The target is an acyl carrier protein from Streptosporangiales.

Target sequence: MSGAQPDGVTVDAVVAVIRRHLAELLVMEPDEIDPDLPLTAYGLDSQSAVSLVAVLEDWSGAPIDAAIVFDRPSVAELAEAAVAAVQGRPAT

Starting nanobody (VHH), numbered sequentially along the chain: QVKLQQSGGGLVQPGGSLRLSCAASESISKNSVLGWYRQAPGNQRELVATILVGGKLKYADSVKGRFTISRDNAKNTVYLQMNNLEPGDTAVYYCNLIPYYSAYDYDEYWGQGTQVTVSS

A model of the two together, with the target as the first chain:
Amino acid sequence: MSGAQPDGVTVDAVVAVIRRHLAELLVMEPDEIDPDLPLTAYGLDSQSAVSLVAVLEDWSGAPIDAAIVFDRPSVAELAEAAVAAVQGRPAT
Amino acid sequence: QVKLQQSGGGLVQPGGSLRLSCAASESISKNSVLGWYRQAPGNQRELVATILVGGKLKYADSVKGRFTISRDNAKNTVYLQMNNLEPGDTAVYYCNLIPYYSAYDYDEYWGQGTQVTVSS
Repeated sequence: MSGAQPDGVTVDAVVAVIRRHLAELLVMEPDEIDPDLPLTAYGLDSQSAVSLVAVLEDWSGAPIDAAIVFDRPSVAELAEAAVAAVQGRPAT
Repeated sequence: QVKLQQSGGGLVQPGGSLRLSCAASESISKNSVLGWYRQAPGNQRELVATILVGGKLKYADSVKGRFTISRDNAKNTVYLQMNNLEPGDTAVYYCNLIPYYSAYDYDEYWGQGTQVTVSS
């Protein structure tokens, strides 16, 4: 992902970014990805999930604790962690 | 409650084919992961094949090119076509269904198991 760093980033905006990335990776349409399902339901392995965290870090300019991958996050949960990281909050 | 009824196992010679079936008692939602697992004596249960949410297929390396997972939504049935069977494929095979409602709200169902024996 390349582009401008978001100002006033929202969970919904990050969900859209994640959906677009996953759609490309999984050869799906972005709207076919349910943000409430765990990434593992789509078959995203831990290496791919760590790579997604890295993509979000590069896009946002903020570090995200990659340990979230082991909590089997949904797209929405990963987006929440990215927003928290941008706003200086600890990831949960 | 979903019940999974398996059929189609048995004894076969090496190089032979079998087709396993797994019929669900209710329609299978689109947000479900479907799978076939197997367990040989003395081994842990291992994933053989799965249909992921969105329809992508995944296979164990040991069965790629020989086994095909499929589904018939009208019959609420999942199949495993097993070709060119080897003695190492001998195991009890289990179908698995995980319907997701959210990341934290899902069920897990298992079929009763069916024996596949490939004679040496």

All structures and binding outcomes here are computed predictions, and none has been checked by experiment.

## Candidate 1: N31H and Y100V

The N31H/Y100V variant is predicted to engage the target far less strongly than the starting design. Originally, the binder's Asn31 in CDR1 rests against target Leu37, while Tyr100 in CDR3 covers target Pro38 and Ala41. With both replaced, no reliable bound arrangement emerges, and the blame cannot be divided between them. The starting design remains the current lead.

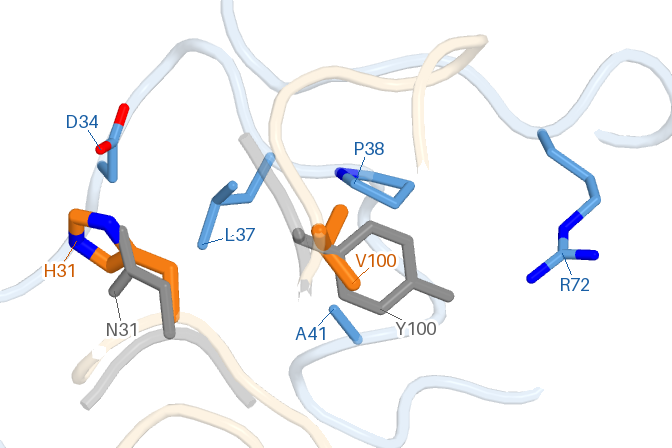
N31H and Y100V near target Leu37, Pro38 and Ala41, with old side chains in gray, new ones in orange and target residues in blue. In every panel, a dashed line is a polar contact in that particular model; the text follows the consensus of the predictions, so the two can differ.

## Candidate 2: L52A and Y101L

If the binder takes L52A and Y101L, its complex is expected to form more readily. In CDR2, Leu52 contacts target Tyr42 and Gly43, whereas the shorter alanine reaches only Tyr42. In CDR3, residue 101 just grazes target Leu37 as either tyrosine or leucine. These contacts don't explain the gain, and neither substitution can claim it alone. Both carry forward into the new lead.

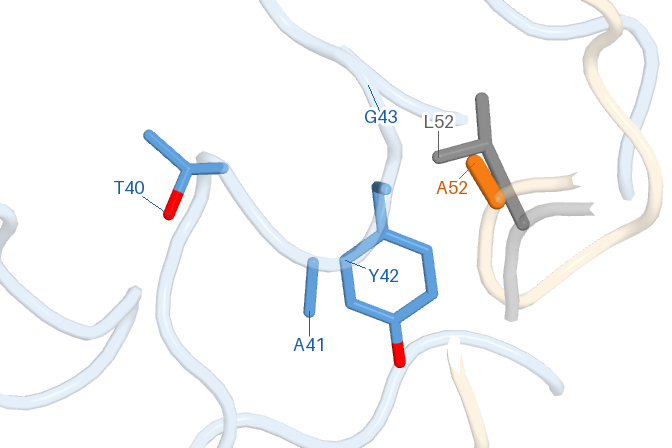
L52A beside target Ala41, Tyr42 and Gly43.

## Candidate 3: A103T

Binding-wise, the A103T variant is predicted to be impaired. Ala103 in CDR3 makes a backbone-to-backbone hydrogen bond with target Asp36 and sits against Pro38. Threonine keeps both contacts and adds another hydrogen bond to the Asp36 backbone. Its branched, polar side chain may cost more to accommodate than that bond repays, so alanine stays.

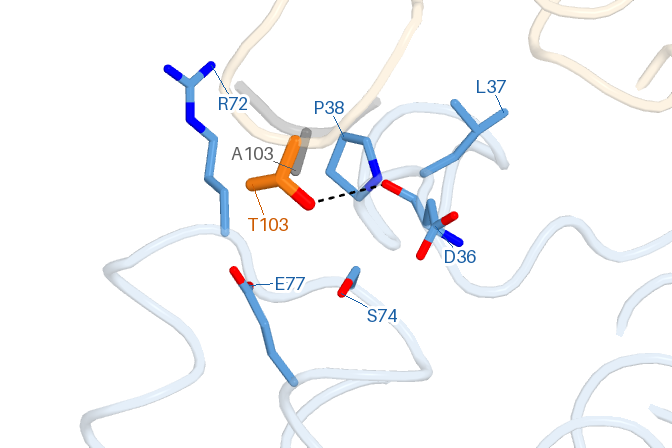
A103T with target Asp36, Pro38 and Ser74.

## Candidate 4: V33P and Y104K

The V33P/Y104K variant engages the target far less strongly than the current lead in the prediction. Val33 in CDR1 had touched target Ala41, and Tyr104 in CDR3 had leaned on and hydrogen-bonded to target Glu77. The variant has no dependable pose. Lysine would seem a reasonable partner for glutamate, and proline could distort CDR1, but neither is tested alone. Both are dropped.

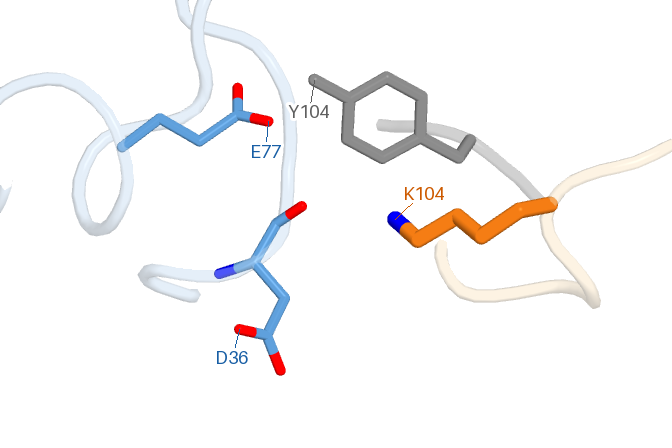
Y104K laid onto the earlier design's pose, near target Asp36 and Glu77.

## Candidate 5: S102G

With S102G, the complex is expected to form far less readily. Ser102 in CDR3 only brushes target Asp36 and Pro38, yet the glycine variant cannot be placed with confidence. Such light contacts don't account for the loss. Glycine may loosen the loop right beside the backbone bond made by the binder's Ala103. Serine is retained.

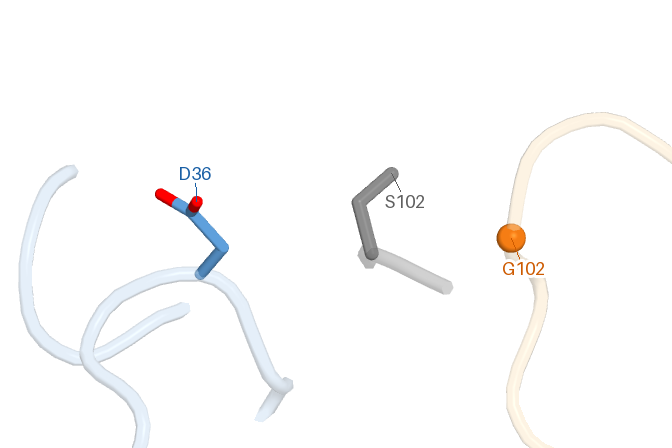
S102G laid onto the earlier design's pose, next to target Asp36.

## Candidate 6: Y100F

Predicted binding of the Y100F variant is severely impaired. In the current lead, Tyr100 lies across target Leu37, Pro38 and Ala41. Phenylalanine keeps the ring and lacks only the hydroxyl, but gives no convincing complex. No hydrogen bond from that hydroxyl to the target is modelled, so the contacts leave its importance unexplained. The lead keeps its tyrosine.

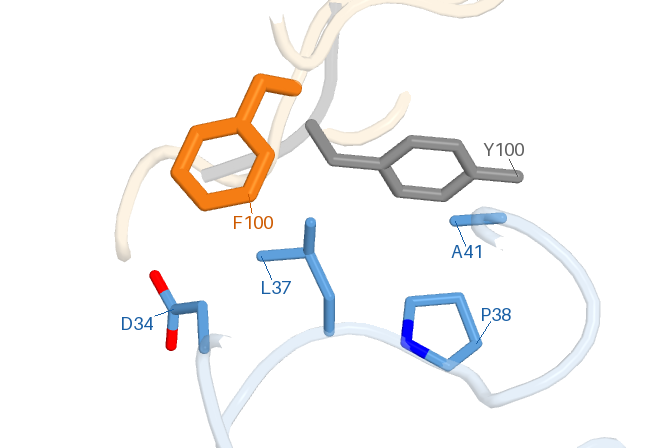
Y100F laid onto the earlier design's pose, with target Leu37, Pro38 and Ala41.

## Candidate 7: A52G and Y104F

The A52G/Y104F variant is predicted to engage the target much more weakly than the current lead. Glycine removes the binder's methyl group that meets target Tyr42, and phenylalanine removes the hydroxyl available for hydrogen bonding to target Glu77. Either loss, or a floppier CDR2, could be why no clear binding mode remains. Neither substitution is kept.

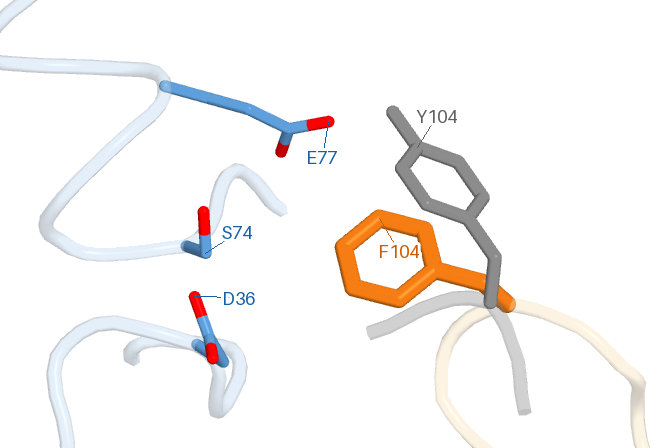
Y104F laid onto the earlier design's pose, near target Ser74 and Glu77.

## Candidate 8: A52P

If the binder undergoes A52P, the modelled complex forms less readily. Proline keeps alanine's contact with target Tyr42 and adds Gly43. The binder's Lys56 and Lys58 also gain hydrogen bonds to the backbones of target Leu25 and Gly43, respectively. The extra contacts don't explain a decline, though proline's constrained backbone might suit this part of CDR2 poorly. The lead is unchanged.

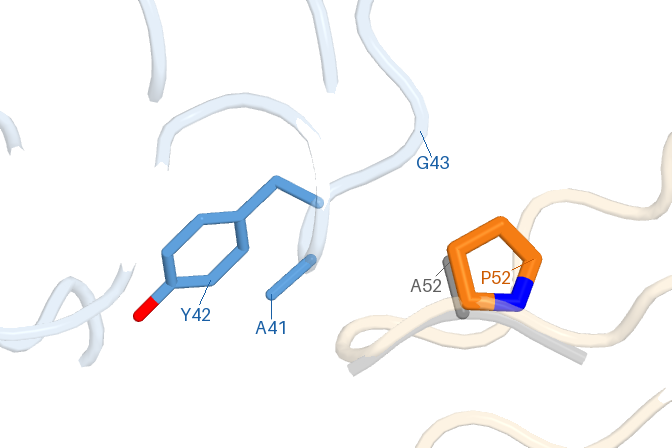
A52P beside target Ala41, Tyr42 and Gly43.

## Candidate 9: G54D

Binding-wise, the G54D variant is computed to be badly impaired. Gly54 in CDR2 has only a glancing contact with target Met28, and with aspartate there is no trustworthy pose to inspect. A carboxylate beside a nonpolar methionine, on an already acidic target, is plausibly unwelcome. The loop may also need glycine's backbone freedom. Gly54 stays.

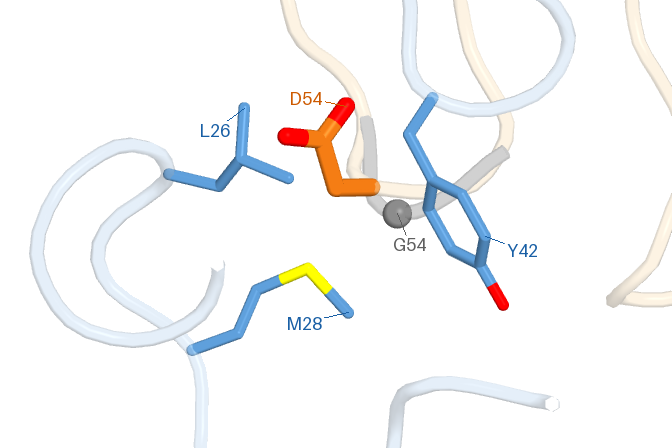
G54D near target Leu26, Met28 and Tyr42.

## Candidate 10: N31D

The N31D variant is expected to engage the target far less strongly than the current lead. The binder's Asn31 lies against target Leu37, and although aspartate is nearly the same shape, the variant finds no reliable placement. That points toward charge: target Asp34 is nearby and could repel a carboxylate while accepting a neutral amide. The substitution is discarded.

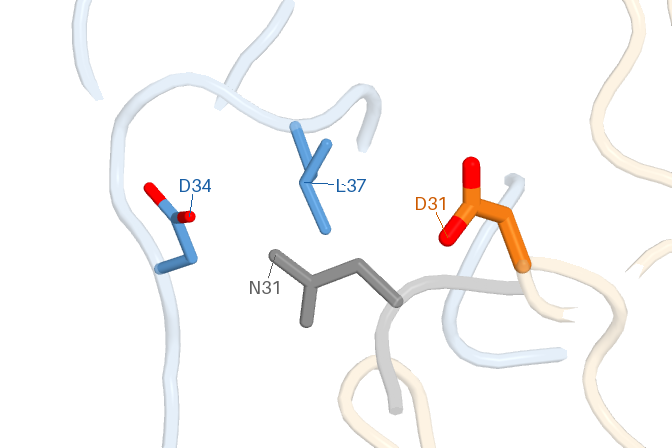
N31D with target Asp34 and Leu37.

## Candidate 11: S102N

With S102N, the complex is predicted to form about as readily as before. Where the binder's serine skims target Asp36 and Pro38, asparagine makes fuller contact with Asp36, for no clear benefit. Taken with S102G, this suggests that the position tolerates another small polar side chain better than having none. The current lead continues with Ser102.

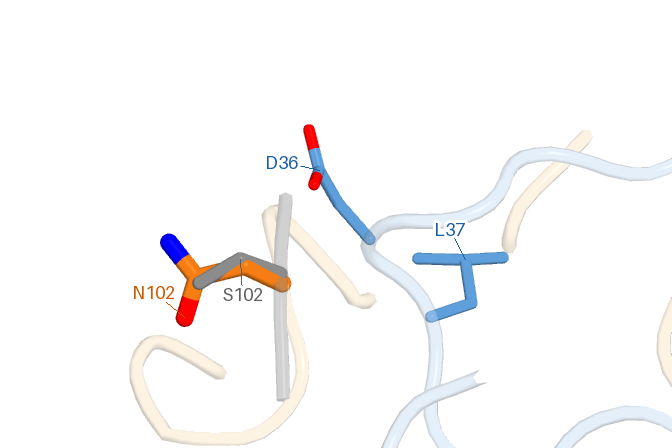
S102N beside target Asp36 and Leu37.

## Candidate 12: Y104R

Predicted binding of the Y104R variant is improved. The binder's tyrosine had contacted and hydrogen-bonded to Glu77, on a target helix. Arginine forms a salt bridge with that glutamate and also hydrogen-bonds to the backbones of target Asp71 and Arg72. A long, positive side chain with several donors appears well matched to this patch of acids and carbonyls. This candidate becomes the current lead.

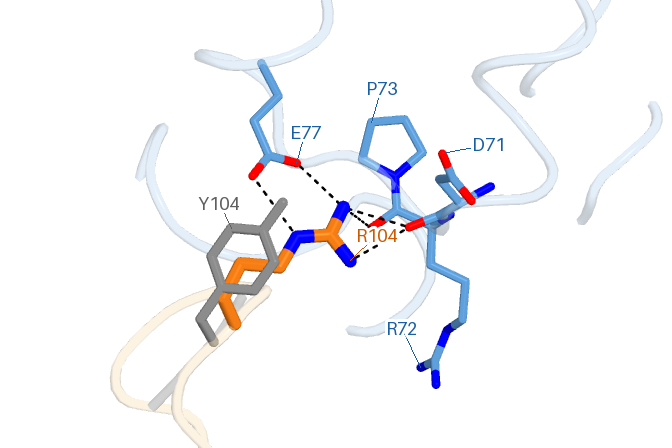
Y104R with target Asp71, Arg72 and Glu77.

## Candidate 13: A52Y

The A52Y variant is predicted to engage the target more strongly than the current lead. Alanine reached only target Tyr42, whereas tyrosine spreads over Ala41, Tyr42 and Gly43, where a helix gives way to a loop. Elsewhere, the binder's Asn31 gains a hydrogen bond to target Asp34, and Arg104 gains a salt bridge to target Asp71. The broad ring may help seat the whole binding face. Tyr52 is carried forward.

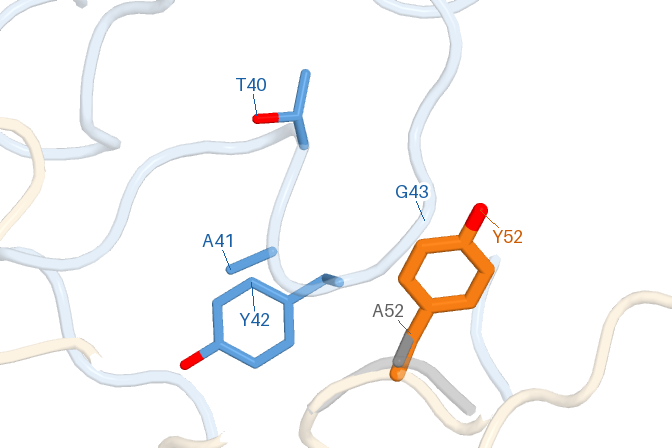
A52Y beside target Ala41, Tyr42 and Gly43.

## Candidate 14: Y52L

If Y52L restores the starting residue, the complex is expected to form less readily. Leucine still meets target Tyr42 and Gly43 but misses Ala41. The binder's Lys56 also loses a hydrogen bond to the Gly43 backbone, although Arg104 picks up some packing against target Asp71. A flat ring seems to fit here better than a branched aliphatic group, and Tyr52 stays.

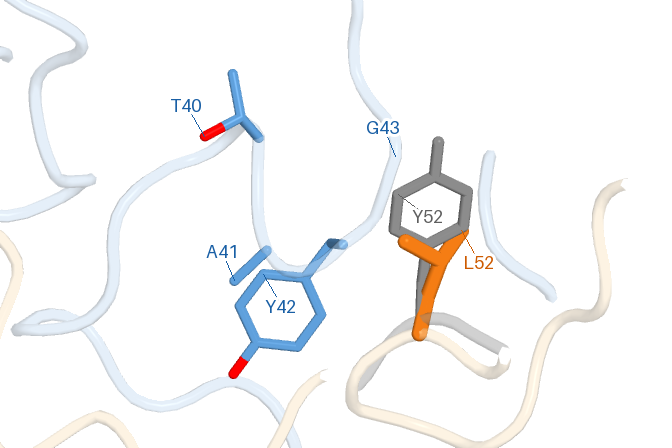
Y52L with target Ala41, Tyr42 and Gly43.

## Candidate 15: S102G and A103S

Binding-wise, the S102G/A103S variant is impaired in the prediction. In the current lead, Ser102 rests on target Asp36, while glycine only grazes Asp36, Leu37 and Pro38. Serine at 103 preserves alanine's backbone bond to Asp36 and its contacts with target Pro38 and Ser74. The binder's Tyr100, however, loses touch with target Leu37. Glycine is a suspect given candidate 5, but it isn't isolated in this background. Neither substitution is adopted.

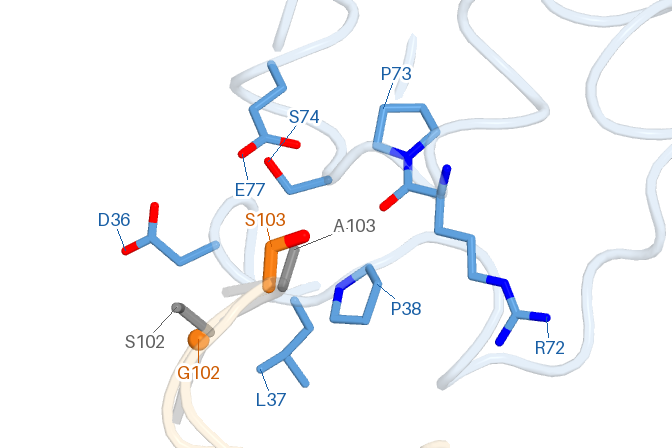
S102G and A103S near target Asp36, Leu37, Pro38 and Ser74.

## Candidate 16: V53F

The V53F variant is predicted to engage the target far less strongly than the current lead. Val53 in CDR2 nestles among target Leu37, Ala41 and Tyr42, and its backbone hydrogen-bonds to that of Ala41. Phenylalanine yields no credible pose, probably because its ring is too large for a spot where the two backbones approach so closely. Valine is retained.

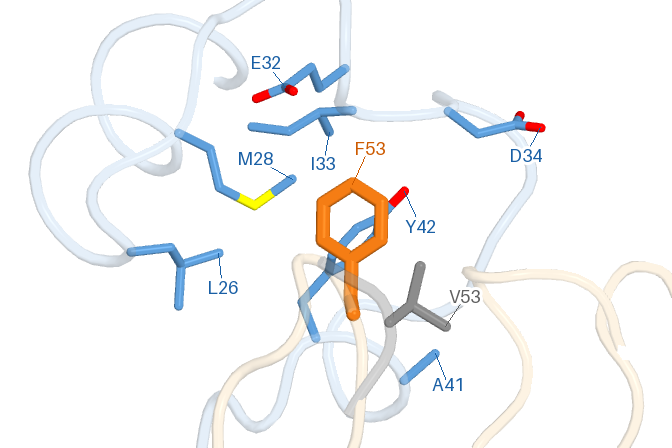
V53F laid onto the earlier design's pose, among target Leu26, Met28, Ala41 and Tyr42.

## Candidate 17: V53T and R104E

With V53T and R104E, the complex is expected to form far less readily. The binder's Thr53 keeps the backbone bond and the packing against target Ala41 and Tyr42, and adds a hydrogen bond to the Ala41 backbone, but loses Leu37. Glu104 gives up arginine's salt bridges and hydrogen bonds and puts a negative charge near target Glu77.

The binder's Tyr100 and Ala103 also lose contact with target Leu37 and Ser74, respectively. Charge reversal is a plausible cause, though its share cannot be separated from that of V53T. The lead is unchanged.

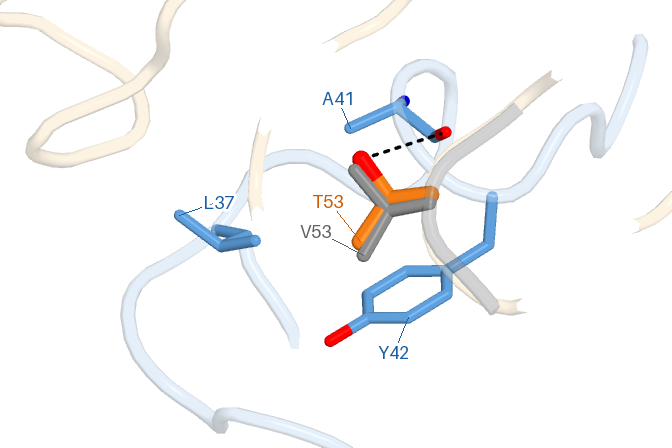
V53T with target Leu37, Ala41 and Tyr42.

## The resulting design and what the target favors

The best design overall is candidate 13, which differs from the start by L52Y, Y101L and Y104R. Its predicted binding is far better than the starting nanobody's, and its interface is modelled with confidence.

Final sequence: QVKLQQSGGGLVQPGGSLRLSCAASESISKNSVLGWYRQAPGNQRELVATIYVGGKLKYADSVKGRFTISRDNAKNTVYLQMNNLEPGDTAVYYCNLIPYLSARDYDEYWGQGTQVTVSS

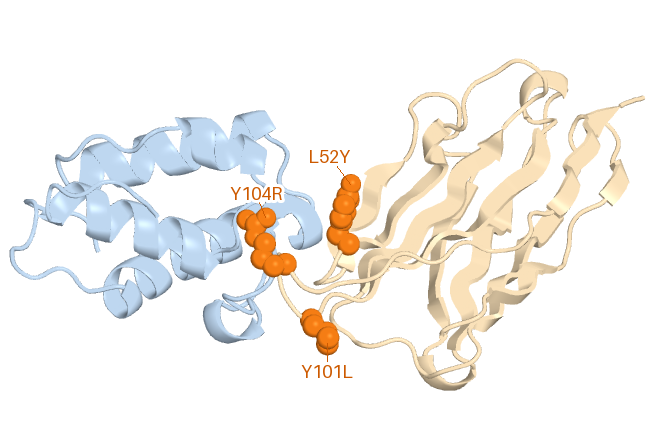
The whole final complex, with the target in pale blue, the binder in pale orange and side chains that differ from the start as orange spheres.

The predictions favor a binder that closely covers the target's Leu37, Pro38, Ala41 and Tyr42. That means tyrosine at binder positions 52 and 100 and a compact, nonpolar valine at 53, supported by Val33. Backbone hydrogen bonds from Val53 to target Ala41 and from a small Ala103 to target Asp36 are present in both the starting and final designs.

Around that patch, the predictions favor partners for the target's acids: arginine at 104 for Asp71 and Glu77, a neutral asparagine at 31 for Asp34, and serine or asparagine at 102 beside Asp36.

They disfavor negative charge at 31, 54 and probably 104, as well as a bulky ring at 53, proline at 52, glycine at 102, threonine at 103 and removal of the Tyr100 hydroxyl. Added contacts alone are a poor guide, since A103T and A52P both gain hydrogen bonds while predicted binding declines.